Biochemist: How does a binder grip a mostly helical surface crowded with charged side chains, where water competes for every polar contact? Our target is a carrier domain-containing protein from Lentisphaerota, and our binder is a nanobody, numbered sequentially rather than by an antibody scheme.

Target: MENPTADQVKAWLLEEISAITGTDAKLIDPSHSLSQNGISSMGFVELLIGISREFKIELLNSELSASDVASIDAFAAKIARTGS

Starting nanobody: QVQLQESGGGLVQAGGSLRLSCAASGGTFRLYAMAWFRQAPGKAREFAAGITRAGFTTDYEDSVKGRFTISRDNAKNTMYLQMNSLKPEDTAVYYCAAQRRIYGTGLDDESEYDYWGKGTQVTVSS

The predicted pose of the binder on its target:
């Protein structure tokens, strides 16, 4: 499996957030946080499990900083760095 | 509800190659993790290869690793299995299978797959 780029992870995240929240992917603002885009605590857990399965990385036990989750863009970059 | 149809099976000499296709219809293909399982004569069906919804992670049974490549094209609603360096031991009916986005065991767990094709025969002669 190739290591995903931040842009690939971002595209994947937008589709997942759309599926979890029911929001059109084009209405999701990647400069905003997950909660600002409508992801609940349960939705976040679902998202972390999906990340682990899709990218085969262990993010549930990692230490996420406030900056890592401040925006979808930042989160995608963190995921891409963790997978490499 | 997704429906799956395999194609591309056939007779091939040892050392040869085949490419299997699994066409999906009746559902939203990109939401399914997919796999190929195979059943050799007189044996239980076993996992061969699996792929996540977007294709970033794949998994292979040890005996096919390095020889088989699973891939998918979500725009065409199709999964593929490229089989190279085929051996008589690869002779089996090959099934494509799909599972919904489910939290649980990995790609190789047959019990997690709810949708199955009818299978395509692959025969490798020595």
């Amino acid at each position: 499996m190739e290591n995903p780029t931040a842009d690939q992870v971002k595209a994947w995240l937008l589709e997942e957030i759309s599926a979890i929240t029911g929001t059109d992917a084009k209405l999701i603002d990647p400069s905003h946080s997950l909660s600002q885009n409508g992801i609940s605590s349960m939705g976040f857990v679902e998202l972390l499990i999906g990340i682990s399965r899709e990218f085969k990385i262990e993010l549930l036990n990692s230490e996420l900083s406030a900056s890592d989750v401040a925006s979808i863009d930042a989160f995608a970059a963190k995921i891409a760095r963790t997978g490499s | 509800q997704v429906q799956l149809q395999e194609s591309g099976g056939g007779l091939v000499q040892a050392g040869g190659s085949l490419r299997l296709s699994c066409a999906a219809s009746g559902g939203t293909f990109r939401l399914y993790a997919m796999a190929w399982f195979r059943q050799a004569p007189g044996k239980a069906r076993e996992f061969a290869a699996g792929i996540t919804r977007a294709g970033f992670t794949t998994d292979y049974e040890d005996s096919v690793k390095g020889r088989f490549t699973i891939s998918r094209d979500n725009a065409k609603n199709t999964m593929y299995l490229q089989m190279n360096s085929l051996k008589p031991e690869d002779t089996a009916v090959y099934y494509c299978a799909a599972q919904r986005r489910i939290y649980g065991t990995g790609l190789d767990d047959e019990s997690e797959y709810d949708y199955w094709g009818k299978g395509t025969q692959v025969t490798v002669s020595s």

Structural biologist: All structures and binding effects here are computed predictions, not measurements. Initially, the nanobody's CDR2 loop surrounds target Glu54 near a helix end, while CDR3 reaches target Ile49 and Arg53.

Biochemist: In CDR1, Ala33 makes no steady contact; in CDR2, Phe56 lies against target Met1, Pro4, Gln8, Glu54 and Phe55. Is binding preserved, improved or reduced following Ala33Asp and Phe56Trp?

Structural biologist: Predicted to improve, so both mutations stay. Asp33 forms a salt bridge with target Arg53, despite the nearby negative Glu54. Trp56 covers much the same target patch, exchanging Met1 for Asn3. Either charge pairing or the larger ring could be responsible.

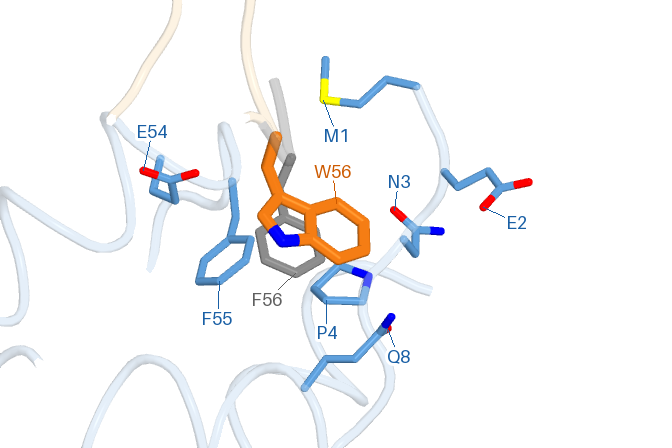
Phe56Trp, with the old side chain gray, the new one orange, and target residues including Pro4, Gln8 and Phe55 blue. In every panel, a dashed line is a polar contact in that particular model; the text goes by what most predictions agree on, which may be fewer bonds.

Biochemist: Asp33 now has that bridge, and Gly55's backbone hydrogen-bonds to target Glu54. How does Asp33Asn with Gly55Pro stack up against the best design so far?

Structural biologist: Far behind in predicted binding, with no reliable pose. Asparagine lacks the charge and proline the backbone NH, so both contacts may suffer.

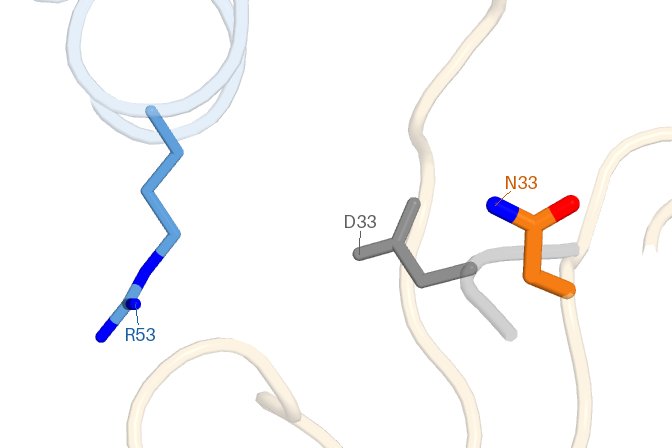
Asp33Asn beside target Arg53.

Biochemist: Ala54 and Trp56 both touch target Glu54 and bond to it through their backbones. Would Ala54Thr with Trp56Tyr compromise the hold?

Structural biologist: Yes, severely, by prediction. No convincing complex emerges; perhaps branched threonine crowds the turn.

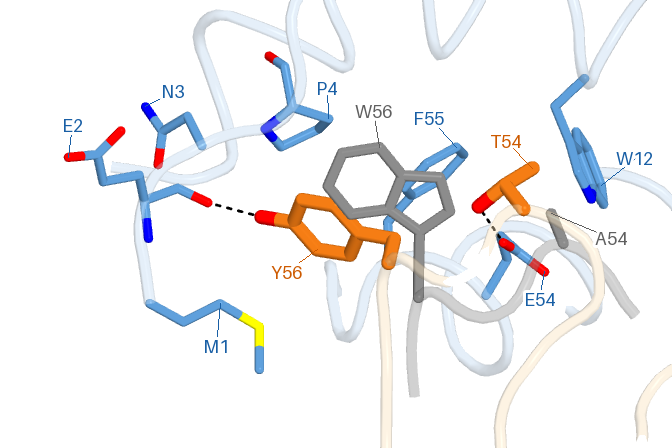
Ala54Thr and Trp56Tyr near target Trp12, Glu54 and Phe55.

Biochemist: Do Ala54Arg and Gly55Tyr, at two backbone contacts with target Glu54, make a weaker binder?

Structural biologist: Yes, a much weaker one is predicted, and its placement is uncertain. Two bulky side chains may not fit this turn.

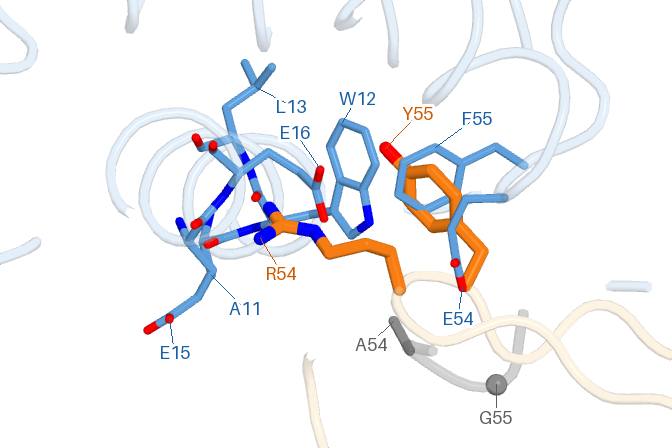
Ala54Arg and Gly55Tyr, laid onto the earlier pose near target Trp12 and Glu54.

Biochemist: Trp56 covers the target's Pro4 patch, and Gln99 in CDR3 hydrogen-bonds to target Arg53. Is it true that Trp56Phe with Gln99Glu leaves binding unaffected?

Structural biologist: Yes, essentially, as modelled; neither is kept. Phe56 covers similar ground, while Glu99 has no steady partner. Gly104 gains a backbone bond to target Arg53 and Ile102 leaves target Glu46, so gains and losses may cancel.

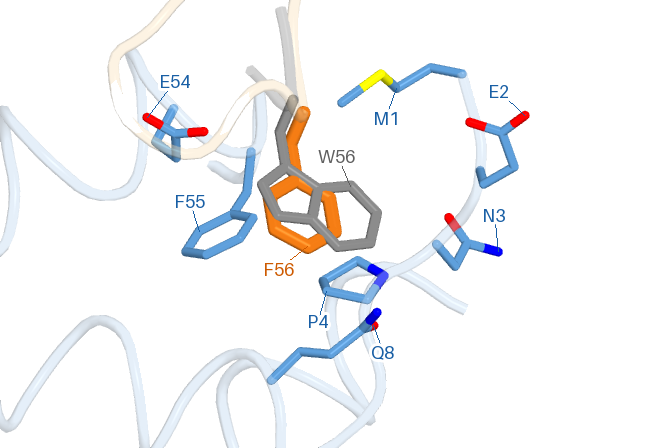
Trp56Phe beside target Met1, Pro4 and Phe55.

Biochemist: Gly106 only grazes target Arg53. Would Gly106Asp, with Trp56Asn at the Pro4 patch, help or hurt?

Structural biologist: Hurt badly, the prediction says, leaving no dependable pose. Losing the aromatic surface is a plausible cause.

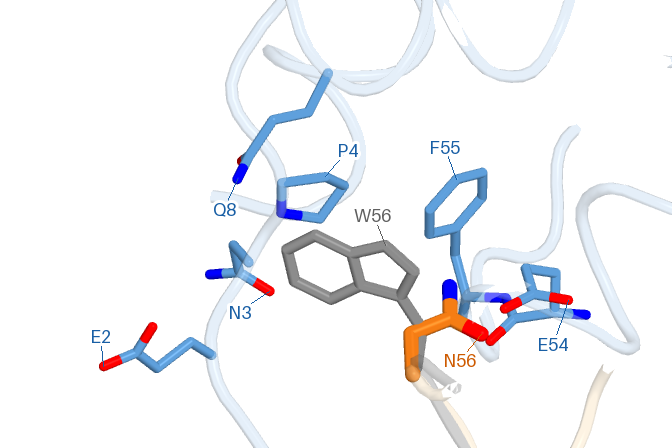
Trp56Asn, overlaid on the earlier pose near target Pro4 and Phe55.

Biochemist: Beside Trp56, Thr57 bonds to the backbone of target Arg53 and Glu54 and rests against Lys56. Do Trp56Tyr and Thr57Arg preserve, improve or reduce binding?

Structural biologist: They reduce predicted binding. Tyr56 covers less, and Arg57 loses the bond to target Glu54 while bringing positive charge near Lys56. Together these probably outweigh a new bond from Gly104 to target Arg53.

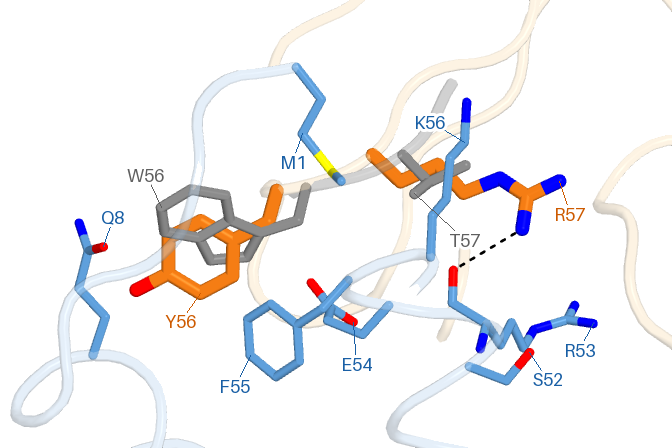
Trp56Tyr and Thr57Arg near target Arg53, Glu54 and Lys56.

Biochemist: The binder's own Arg53 pairs with target Glu16, while Gln99 bonds to the target's Arg53. How does a candidate with Arg53Lys and Gln99Tyr compare?

Structural biologist: Roughly level in predicted binding, so it is not adopted. Lysine preserves the salt bridge, and tyrosine's packing against target Arg53 may offset the lost hydrogen bond.

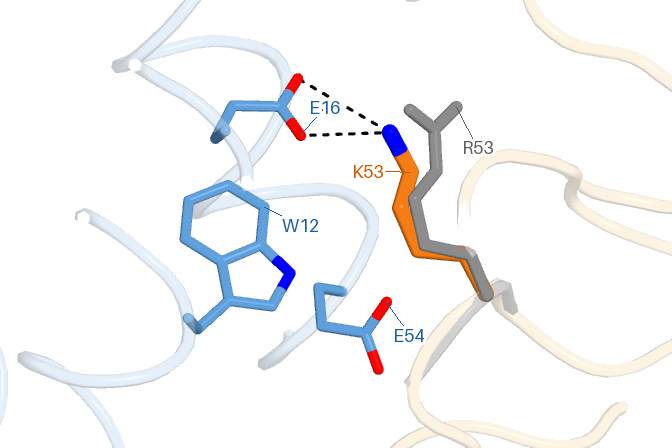
Binder Arg53Lys with target Trp12, Glu16 and Glu54.

Biochemist: Back to Ala54 and Trp56, both against target Glu54: would Ala54Leu with Trp56Phe loosen the hold?

Structural biologist: Yes, that is expected. Leu54 reaches target Trp12 and Phe55, and Leu31 meets target Glu15, while Phe56 loses target Asn3. These contacts do not readily explain the decline.

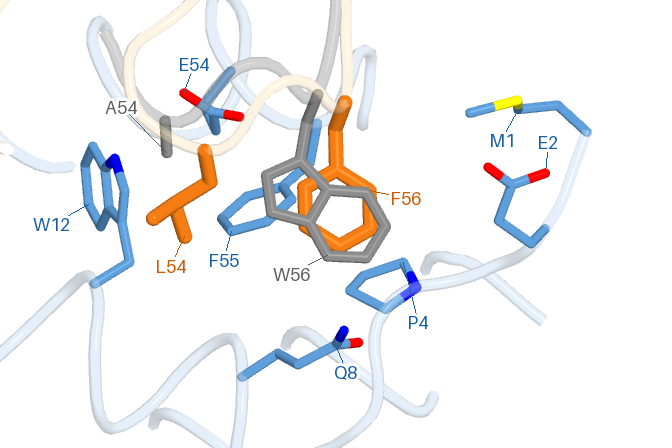
Ala54Leu and Trp56Phe near target Trp12, Glu54 and Phe55.

Biochemist: Arg30 in CDR1 forms a salt bridge with target Glu15, and Leu107 in CDR3 brushes target Arg53. Do Arg30Asn and Leu107Tyr weaken binding?

Structural biologist: Yes, computed binding is weaker. Tyr107 settles against target Arg53, but Asn30 scarcely reaches Glu15, and the lost bridge probably costs more than the packing returns.

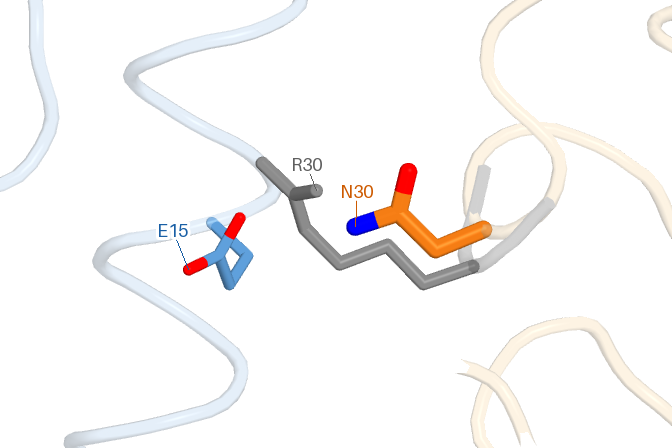
Arg30Asn beside target Glu15.

Biochemist: Ala54 and Thr57 both hydrogen-bond to target Glu54. Would Ala54Gly with Thr57Pro leave binding unaffected?

Structural biologist: No, predicted binding drops sharply, without a trustworthy pose. Proline removes threonine's hydrogen-bond donors, and glycine may slacken the loop.

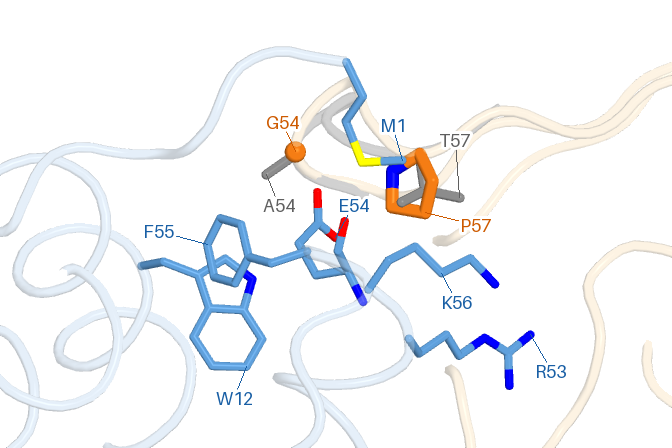
Ala54Gly and Thr57Pro, placed on the earlier pose near target Glu54 and Lys56.

Biochemist: Thr105's backbone bonds to target Arg53, and Trp56 still covers target Asn3 and Pro4. Would Trp56Tyr with Thr105Ile help or hurt?

Structural biologist: Help, by prediction, and both carry forward. Tyr56 retains target Gln8, Glu54 and Phe55. Ile105 makes only glancing contacts, but Gly104 now bonds to target Arg53, Leu107 leans on it, and Ile102 shifts from target Glu46 to Gly50. CDR3 may sit better, though neither mutation is isolated.

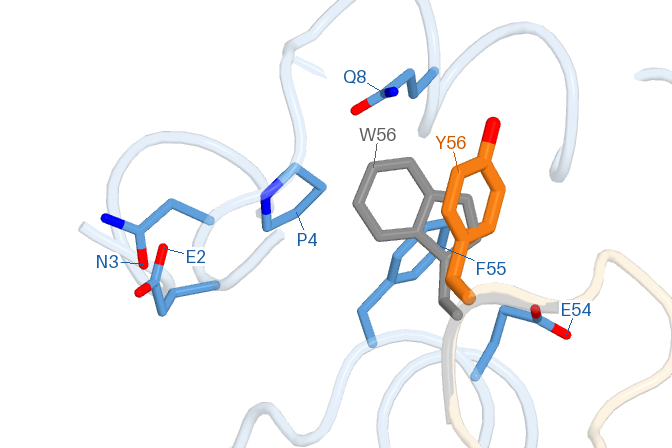
Trp56Tyr beside target Gln8, Glu54 and Phe55.

Biochemist: Gly55 and Thr57 still bond to target Glu54. Is binding preserved, improved or reduced following Gly55His and Thr57Trp?

Structural biologist: Greatly reduced in the prediction, with no settled arrangement. Large rings may distort the turn, and threonine's hydroxyl is gone.

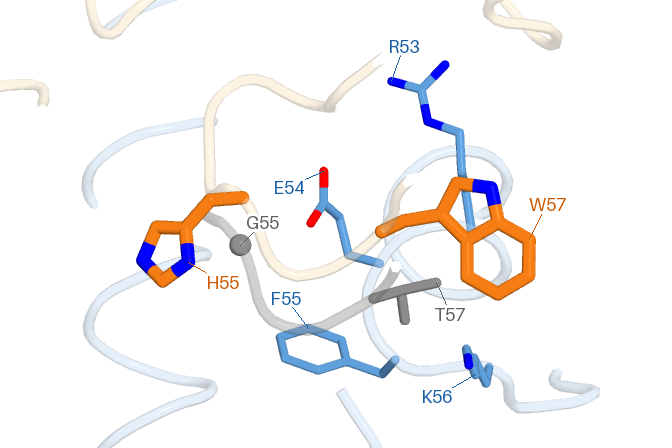
Gly55His and Thr57Trp near target Glu54 and Lys56.

Biochemist: Tyr56 touches target Gln8 and Phe55, and Thr57 holds the target backbone. How does Tyr56Phe with Thr57Pro stack up?

Structural biologist: Far behind the best design so far, as computed. Without a credible pose the cause is uncertain, but proline is the likelier suspect, since phenylalanine is tolerated in earlier candidates.

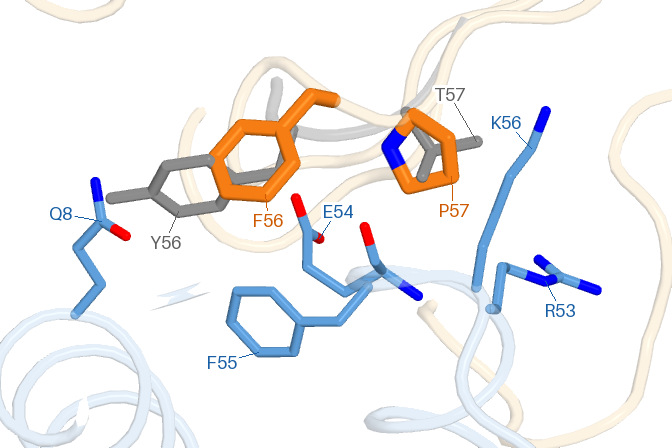
Tyr56Phe and Thr57Pro, superimposed on the earlier pose near target Gln8, Glu54 and Lys56.

Biochemist: Gly55 bonds to target Glu54, while Ile105 skims target Ile49, Ser52 and Arg53. Would Gly55Val with Ile105Pro compromise the hold?

Structural biologist: Yes, a large loss is predicted, with no clear docking. The turn may need glycine's backbone freedom, and proline could also bend CDR3.

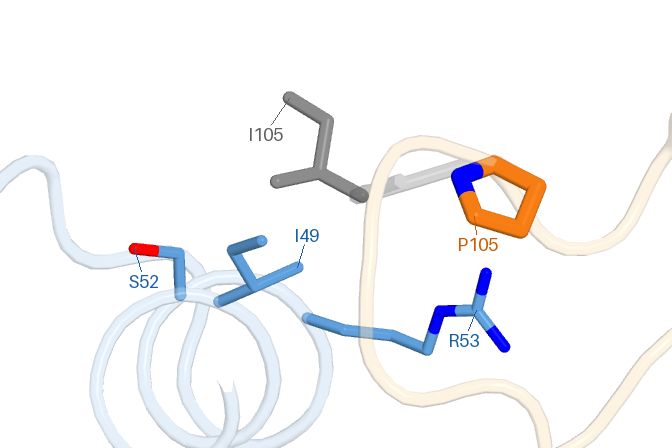
Ile105Pro, laid onto the earlier pose near target Ile49, Ser52 and Arg53.

Biochemist: Leu31 contacts target Ala19, and Ile102 lies over target Ile49 and Gly50. Do Leu31Asn and Ile102Tyr make a weaker binder?

Structural biologist: No, a stronger one is predicted, and both are kept. Asn31 still meets target Ala19. Tyr102 extends its packing to target Arg53, which also gains a backbone bond from Ile105. The ring may suit the flat surface at target Gly50, though Asn31 could contribute too.

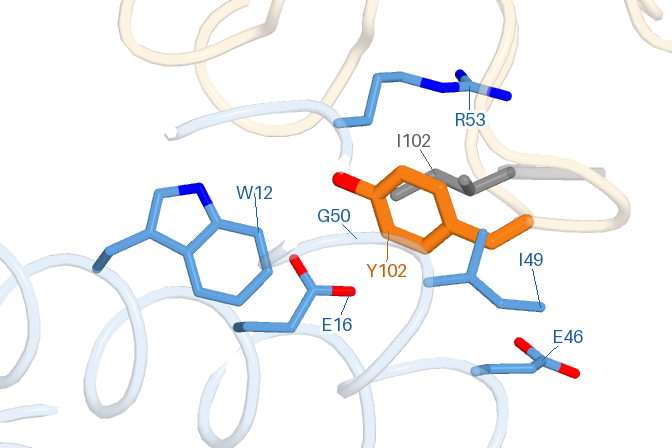
Ile102Tyr with target Ile49, Gly50 and Arg53.

Biochemist: Ala54 sits against target Glu54, and Glu112 in CDR3 pairs with target Arg53. Is it true that Ala54Phe with Glu112Asp leaves binding unaffected?

Structural biologist: No, predicted binding falls steeply. Phe54 reaches target Ala11, Trp12 and Glu15, and Arg101 and Tyr102 engage target Glu16. However, the shorter Asp112 loses its bridge to target Arg53, as Thr57 loses its bond there and Tyr102 and Leu107 their packing. That network apparently matters more than the additions.

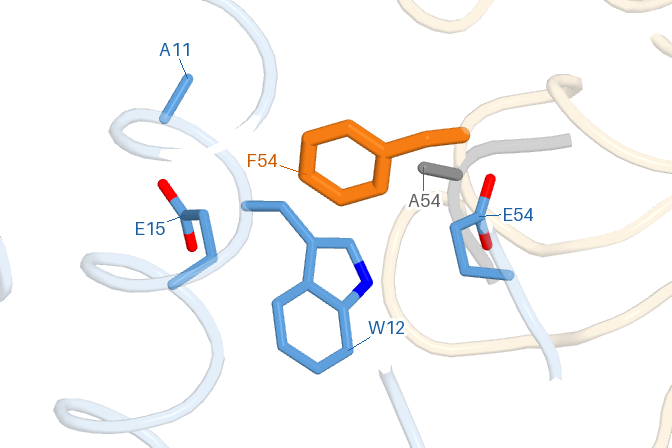
Ala54Phe among target Ala11, Trp12, Glu15 and Glu54.

Biochemist: Which design is best overall?

Structural biologist: The one carrying Leu31Asn, Ala33Asp, Phe56Tyr, Ile102Tyr and Thr105Ile. Its predicted binding is far better than the starting nanobody's, with moderate confidence in the interface.

Its sequence: QVQLQESGGGLVQAGGSLRLSCAASGGTFRNYDMAWFRQAPGKAREFAAGITRAGYTTDYEDSVKGRFTISRDNAKNTMYLQMNSLKPEDTAVYYCAAQRRYYGIGLDDESEYDYWGKGTQVTVSS

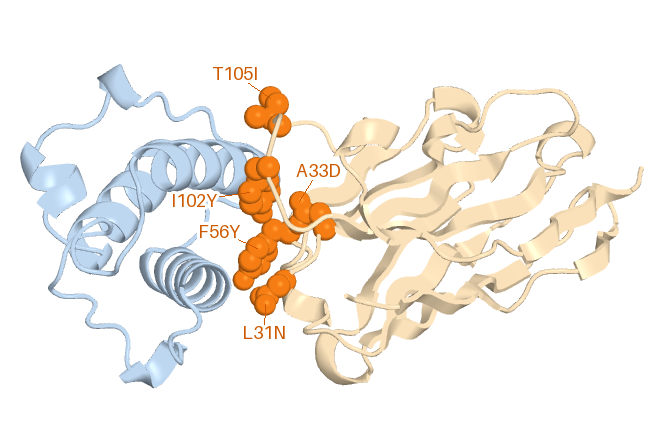
The final complex, with the target pale blue, the binder pale orange and the changed side chains as orange spheres.

Biochemist: What does this target want from a binder?

Structural biologist: The predictions favor enclosing two neighbouring target residues, Arg53 and Glu54. Glu54 takes hydrogen bonds from binder Thr52 and the CDR2 backbone. That loop does best with small Ala54 and Gly55, an aromatic ring at 56, and Thr57 bonding to the target backbone.

Target Arg53 is best met by acidic Asp33 and Glu112, packing from Tyr102 and Leu107, and backbone bonds from binder residues 104 to 106; position 99 seems more permissive. Around this core, positive binder side chains meet target glutamates: Arg30 with Glu15, Arg100 and arginine or lysine at 53 with Glu16, and Arg101 with Glu46.

The predictions disfavor replacing binder Ala54, Gly55 or Thr57, and trading salt bridges for extra packing. Because the mutations come in pairs, these preferences for individual positions remain inferences.